Side-chain swaps in a nanobody against a four helix bundle protein

A helical phenylalanine, flanked at the binding site by leucine, isoleucine and a second phenylalanine, marked a hydrophobic patch on the target, a four helix bundle protein from Cyclobacteriaceae. All structures and binding effects described here were predicted by computer, and none was measured.

Target sequence: MKNIIVEKTFEFSIKILDSYFYLQSKHHYKLAEQIVKSGTSIGANVVEAQVAQSLKDFISKLEIASKEARETDYWLSLFDREELLQPFEGYCFLKSEIGEIIKILNSIIISFKRKLKTH

Starting nanobody: EVQLLESGGGEVQPGGSLRLSCAASGFALDDYAMSWYRQAPGKQREWVSTIFDSGKTFYAESVKGRFTISRDNAKNTLYLQMSSLRAEDTAVYYCATLYDPEDDDAFYLFGRYWGQGTLVTVKP

Predicted structure:
């Protein structure tokens, strides 16, 4: 059984890969590298959190995922241009979903930081 | 001992409404993230909704705008208000904790404790 954030970040990463190939096809190679690096790192860090050795390490991995998610949100906002990602079929999904992912990550982090304090 | 007990399921017509309840014992519900899951016959269990200890709520896309998760801390009870029900909502509904209330060092991103479930049937 997969959890909510693992599933969402995986689906997000798949669409980020599609955006990467789209930008490459338009010869925006360096911009494509920026968004694919930050956008796929979110799910990678969420998966790494699942094998963390401590509660503090778990929170740290999720904070890295949150940082990457905010960077990705920035790139998606910047790429809202006709010559970049506006015509890309998956753009609206990416822009909406990154906001949801950031909110969920923040909620998880806050919850576990509260648990750490009460221990 | 941690226990979760779902109730409120039943048969309903398409477009109808139901409210599911999950009575929690052995821990304070508002200290934990709580979720609803469902499992249709022959399918894997799927996530429906989560309410965090902060009060923040999230929904699966398939139920967004139709279902509302909430809790009553005085009654230590989680709720799922379902409306505009469809045939595909037919499933056994489970409540679950997102982490383990009995182990302060445990950290999980999926339910550790599950109730027995309550059946919701939306008639054709």

Residues are numbered sequentially along each chain, without an antibody numbering scheme. In the starting model, the binder's CDR3 loop covered target Phe58 with Phe107 and Leu109. From CDR2, binder Phe52 and the binder's own Phe58 lay along a helix, while Asp53 formed a hydrogen bond to target Ser111 and a salt bridge with Arg114. Each mutant was built on the best design so far and compared with it.

The first mutant, Asp31Lys with Phe52Met and Asp105Asn, was expected to hurt binding badly. Neither aspartate had held a steady contact, whereas Phe52 had rested on target Ser107 and Ile108. Losing that flat ring was a plausible cause, though the mutant could not be placed reliably on the target.

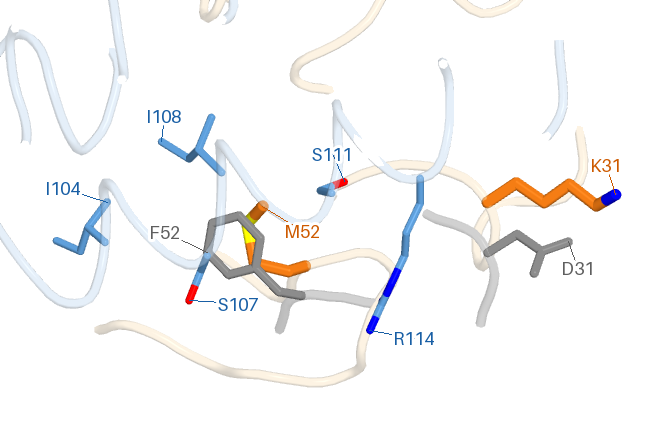
Phe52Met and Asp31Lys with target Ser107, Ile108 and Arg114, showing old side chains in gray, new ones in orange and target residues in blue. These views use one predicted model apiece and draw its polar contacts as dashes; the description keeps to bonds found in a majority of the models.

Combining Phe52Tyr, Phe58Leu and Asp100Leu was also predicted to hurt greatly, and gave no dependable pose. Binder Phe58 had spanned target Glu100, Lys103 and Ile104, a surface that the smaller leucine might cover poorly. With both CDR2 rings changed, neither could be blamed alone.

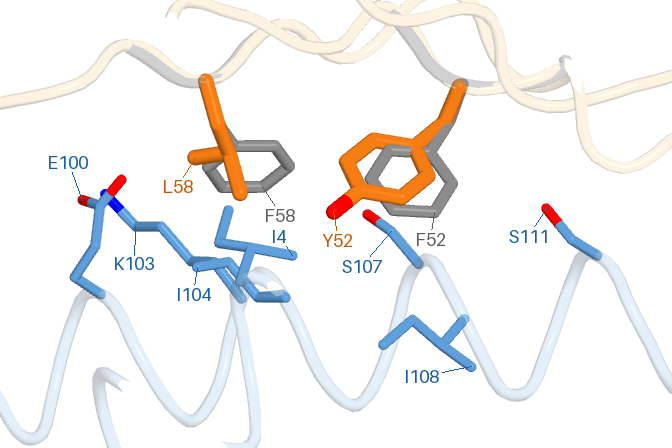
Phe58Leu and Phe52Tyr, overlaid on the earlier pose, with target Glu100, Lys103, Ile104 and Ile108.

For Phe52Tyr, Asp53Ser and Tyr99Ala, the expected harm was again large, and the binding mode was uncertain. Serine lacked the charge to pair with target Arg114, and alanine could not reproduce the hydrogen bond from binder Tyr99 to target Ser111.

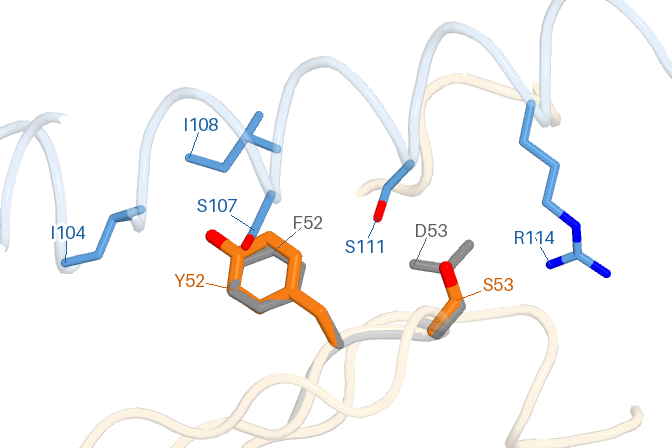
Phe52Tyr and Asp53Ser, overlaid on the earlier pose, with target Ile108, Ser111 and Arg114.

Phe52Tyr with Tyr99Val and Asp105Gly was likewise expected to hurt severely, leaving no trustworthy complex. The recurring tyrosine suggested that even an added hydroxyl fitted poorly near target Ile108, although that swap was never tested alone.

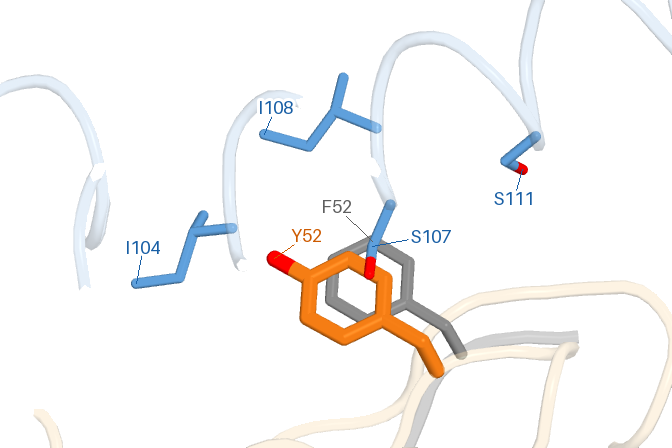
Phe52Tyr beside target Ile104, Ser107, Ile108 and Ser111.

Asp30Thr, Phe107Trp and Leu109Asp together were expected to make little difference. Tryptophan kept the phenylalanine's contacts with target Ala52, Ser54, Leu55, Phe58 and Phe112, while aspartate gave up the leucine's hold on target Ile5, Gln50, Phe58 and Ile108. New contacts may have compensated, including binder Phe110 against target Phe58 and a salt bridge from binder Asp104 to target Lys115.

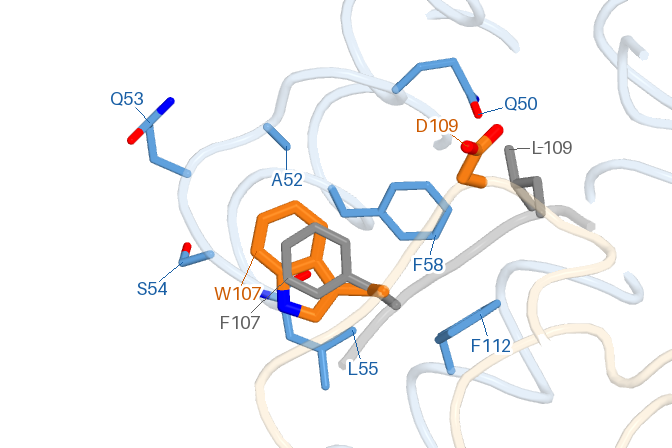
Phe107Trp and Leu109Asp with target Gln50, Leu55, Phe58 and Phe112.

The prediction for Asp105Tyr, Phe107Ile and Phe110Trp was similarly neutral. Isoleucine retained only target Leu55 and Phe58, but Trp110 settled against target Met1 and Asn3, which its predecessor had merely brushed. Gain and loss may have cancelled.

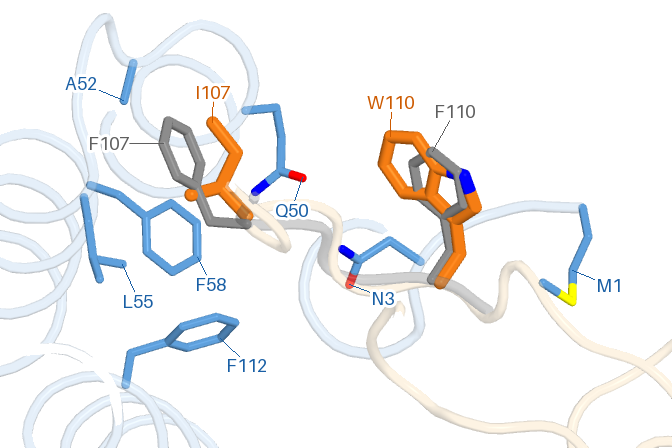
Phe107Ile and Phe110Trp with target Met1, Asn3, Leu55 and Phe58.

Next came Phe52Ser, Asp105Asn and Phe107Tyr, which were expected to hurt a great deal. No reliable pose emerged, but a small polar serine seemed a poor replacement for the ring on target Ile108.

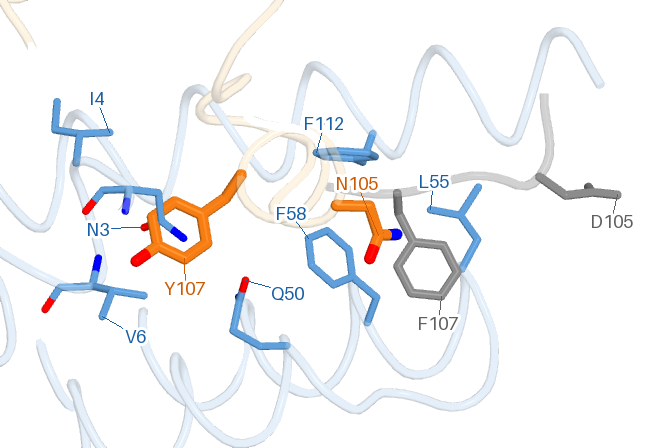
Phe107Tyr and Asp105Asn, overlaid on the earlier pose, with target Leu55, Phe58 and Phe112.

A mutant carrying Phe58Leu, Asp103Glu and Phe110Leu was predicted to hurt heavily, and its placement was unresolved. Of the three original residues, only binder Phe58 had made substantial contact, so its loss was the likeliest cause. The starting nanobody remained the best design so far.

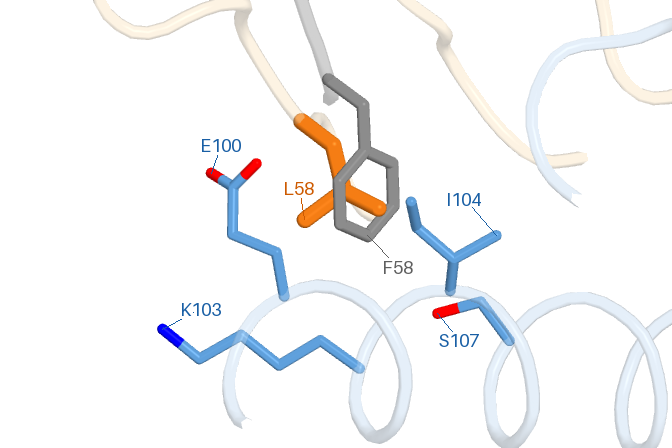
Binder Phe58Leu with target Glu100, Lys103, Ile104 and Ser107.

The single swap Phe107Pro was expected to help, and it was carried forward. Proline kept only target Phe58 from the ring's broad footprint, while binder Tyr99 shifted some packing from target Ser111 to Lys115. These contacts did not explain the gain. Because proline restricts the backbone, it may have steadied the loop in a suitable shape.

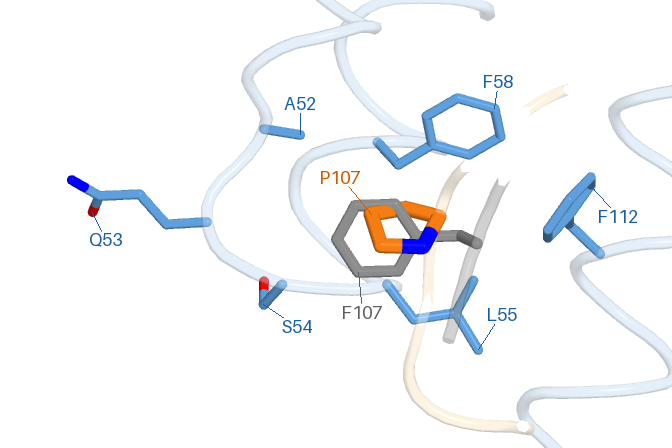
Phe107Pro with target Ala52, Ser54, Leu55, Phe58 and Phe112.

Asp105Ser on its own left predicted binding about where it was and was not kept. Neither short, polar side chain engaged the target steadily.

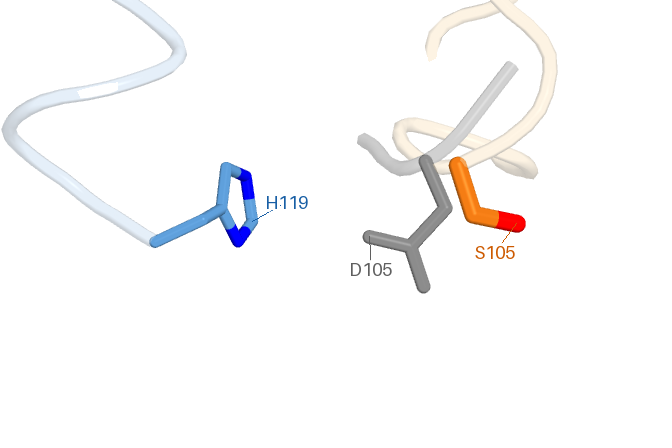
Asp105Ser with target His119.

Phe52His, Leu98His and Asp105Gly were expected to hurt sharply, with no credible pose. Histidine preserved a ring at binder position 52, but a smaller, more polar one that probably suited target Ile108 less well. Replacing Leu98, which had grazed target Ile4, could also have contributed.

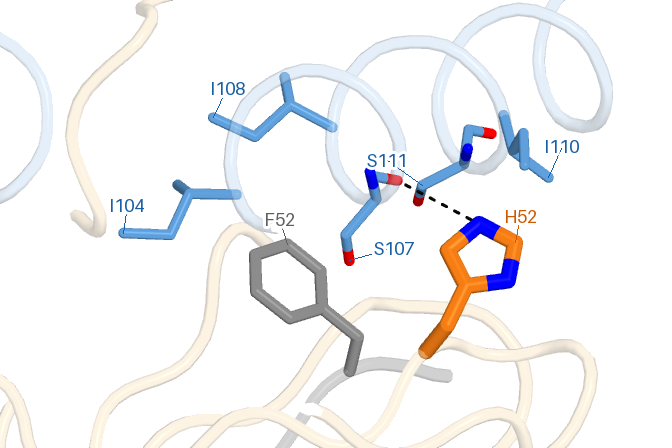
Phe52His with target Ile104, Ser107 and Ile108.

Tyr99Gly, Asp105Met and Ala106Ser were expected to help, and all three joined the best design so far. Glycine surrendered the hydrogen bond to target Ser111, and Ser106 made only glancing contact. Met105, however, reached target Leu55, Leu116 and His119 from a previously idle position, and binder Tyr32 gained contact with target Lys115. A long, flexible, nonpolar side chain meeting two leucines offered a reasonable explanation, though the swaps were not separated.

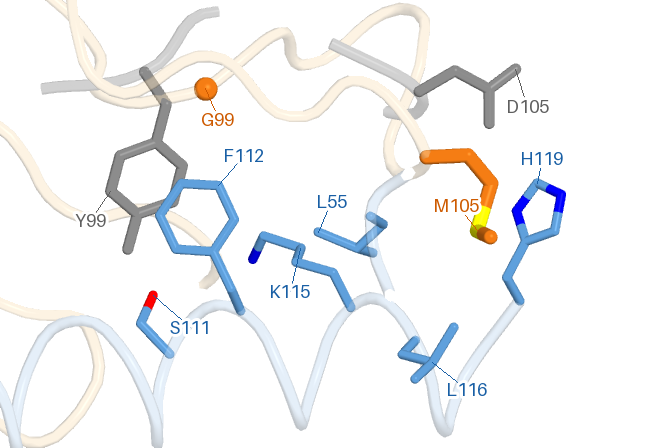
Asp105Met and Tyr99Gly with target Leu55, Ser111, Leu116 and His119.

Adding Asp31Tyr, Asp104Trp and Met105Leu was predicted to hurt. Tyr31 gained packing on target Lys115 and a hydrogen bond to Thr118, and binder position 104 traded target Lys115 for His119. Yet Leu105 only skimmed target Leu55, suggesting that its branched side chain lacked methionine's reach.

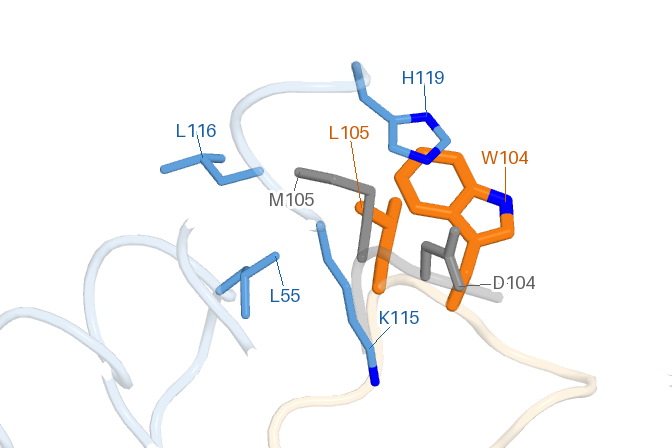
Asp104Trp and Met105Leu with target Leu55, Lys115, Leu116 and His119.

With Tyr32Asn, Phe58Leu and Phe110Thr, the expected damage was severe and no pose was convincing. The swaps removed rings that had rested on target Lys115, the helix around Ile104, and Met1, respectively. Again, leucine at binder position 58 accompanied a large loss.

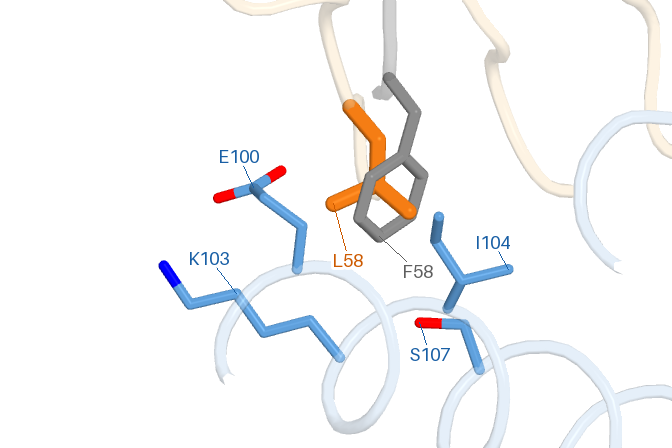
Binder Phe58Leu beside target Glu100, Lys103 and Ile104.

Asp53Ser, Gly99Arg and Leu109Tyr were expected to hurt greatly as well. Without a reliable complex the reasons stayed tentative: serine could not keep the salt bridge to target Arg114, arginine brought positive charge toward target Lys115, and tyrosine may have crowded the leucine's place by target Phe58 and Ile108.

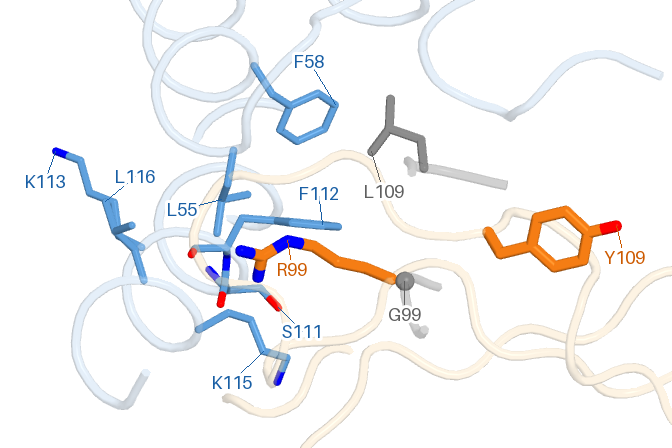
Leu109Tyr and Gly99Arg, overlaid on the earlier pose, with target Phe58, Phe112 and Lys115.

The combination of Asp104Pro, Tyr108Arg and Phe110Thr was expected to help and was kept. Pro104 lay on target His119 where aspartate had met Lys115, Arg108 stayed marginal, and Thr110 preserved contact with target Met1. Elsewhere, binder Thr50 and Phe52 gained target Ile4 and binder Pro107 gained target Ala52, while binder Leu109 lost target Gln50. The pattern suggested a subtle reseating, perhaps aided by a stiffer loop.

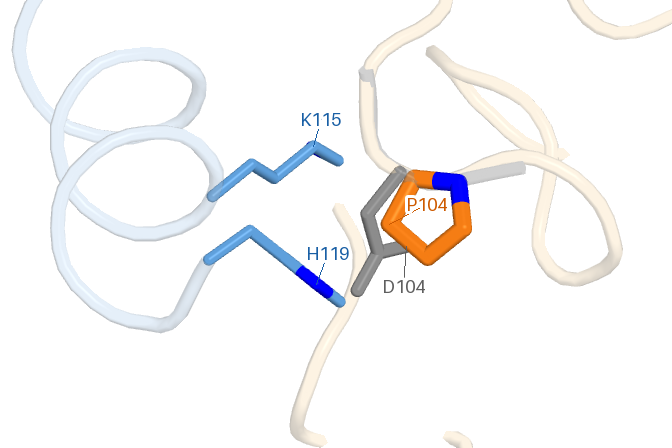
Asp104Pro with target Lys115 and His119.

Ala33Gly, Met105Asp and Pro107Phe were predicted to hurt and were discarded. Phe107 recovered its broad footprint, but Asp105 lost the methionine's packing on target Leu55, Leu116 and His119, and Gly33 lost a faint contact with target Ser111. This fitted the idea that reach and loop shape mattered more here than aromatic bulk.

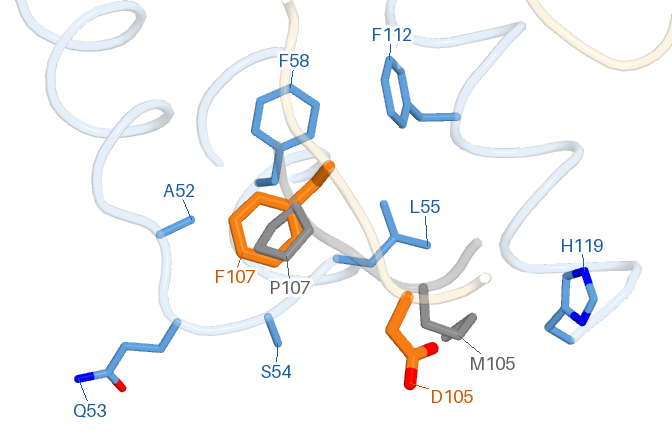
Pro107Phe and Met105Asp with target Leu55, Phe58, Phe112 and His119.

The best design overall carried Tyr99Gly, Asp104Pro, Asp105Met, Ala106Ser, Phe107Pro, Tyr108Arg and Phe110Thr, all in CDR3. It was predicted to bind far better than the start, with moderate confidence in the modelled interface.

Final nanobody: EVQLLESGGGEVQPGGSLRLSCAASGFALDDYAMSWYRQAPGKQREWVSTIFDSGKTFYAESVKGRFTISRDNAKNTLYLQMSSLRAEDTAVYYCATLGDPEDPMSPRLTGRYWGQGTLVTVKP

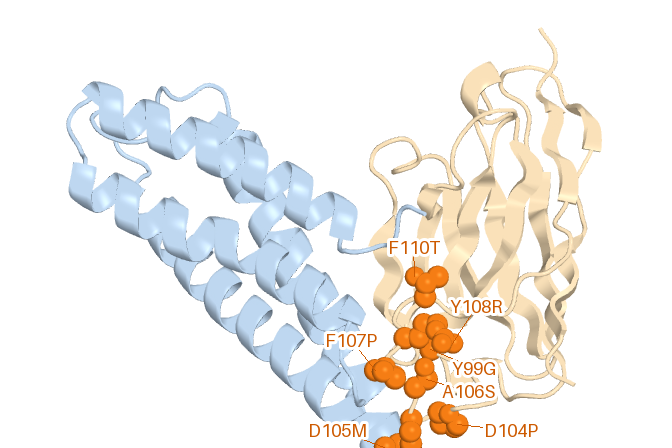
The final complex, with the target in pale blue, the binder in pale orange and side chains that differ from the start as orange spheres.

The predictions favored a binder that preserved its CDR2 anchors: Phe52 on target Ser107 and Ile108, Phe58 on target Glu100, Lys103 and Ile104, and an acidic Asp53 facing target Arg114. Smaller or more polar replacements for those rings, and loss of that charge, were the changes to avoid, although each was only tried alongside other swaps. In CDR3, the models preferred proline at binder position 107 and, on evidence from combined swaps, proline at 104 and a long, nonpolar methionine at 105 reaching target Leu55, Leu116 and His119. Binder Leu109 covered target Phe58 and Ile108 but appeared less essential. Extra aromatic bulk in this loop brought no predicted advantage.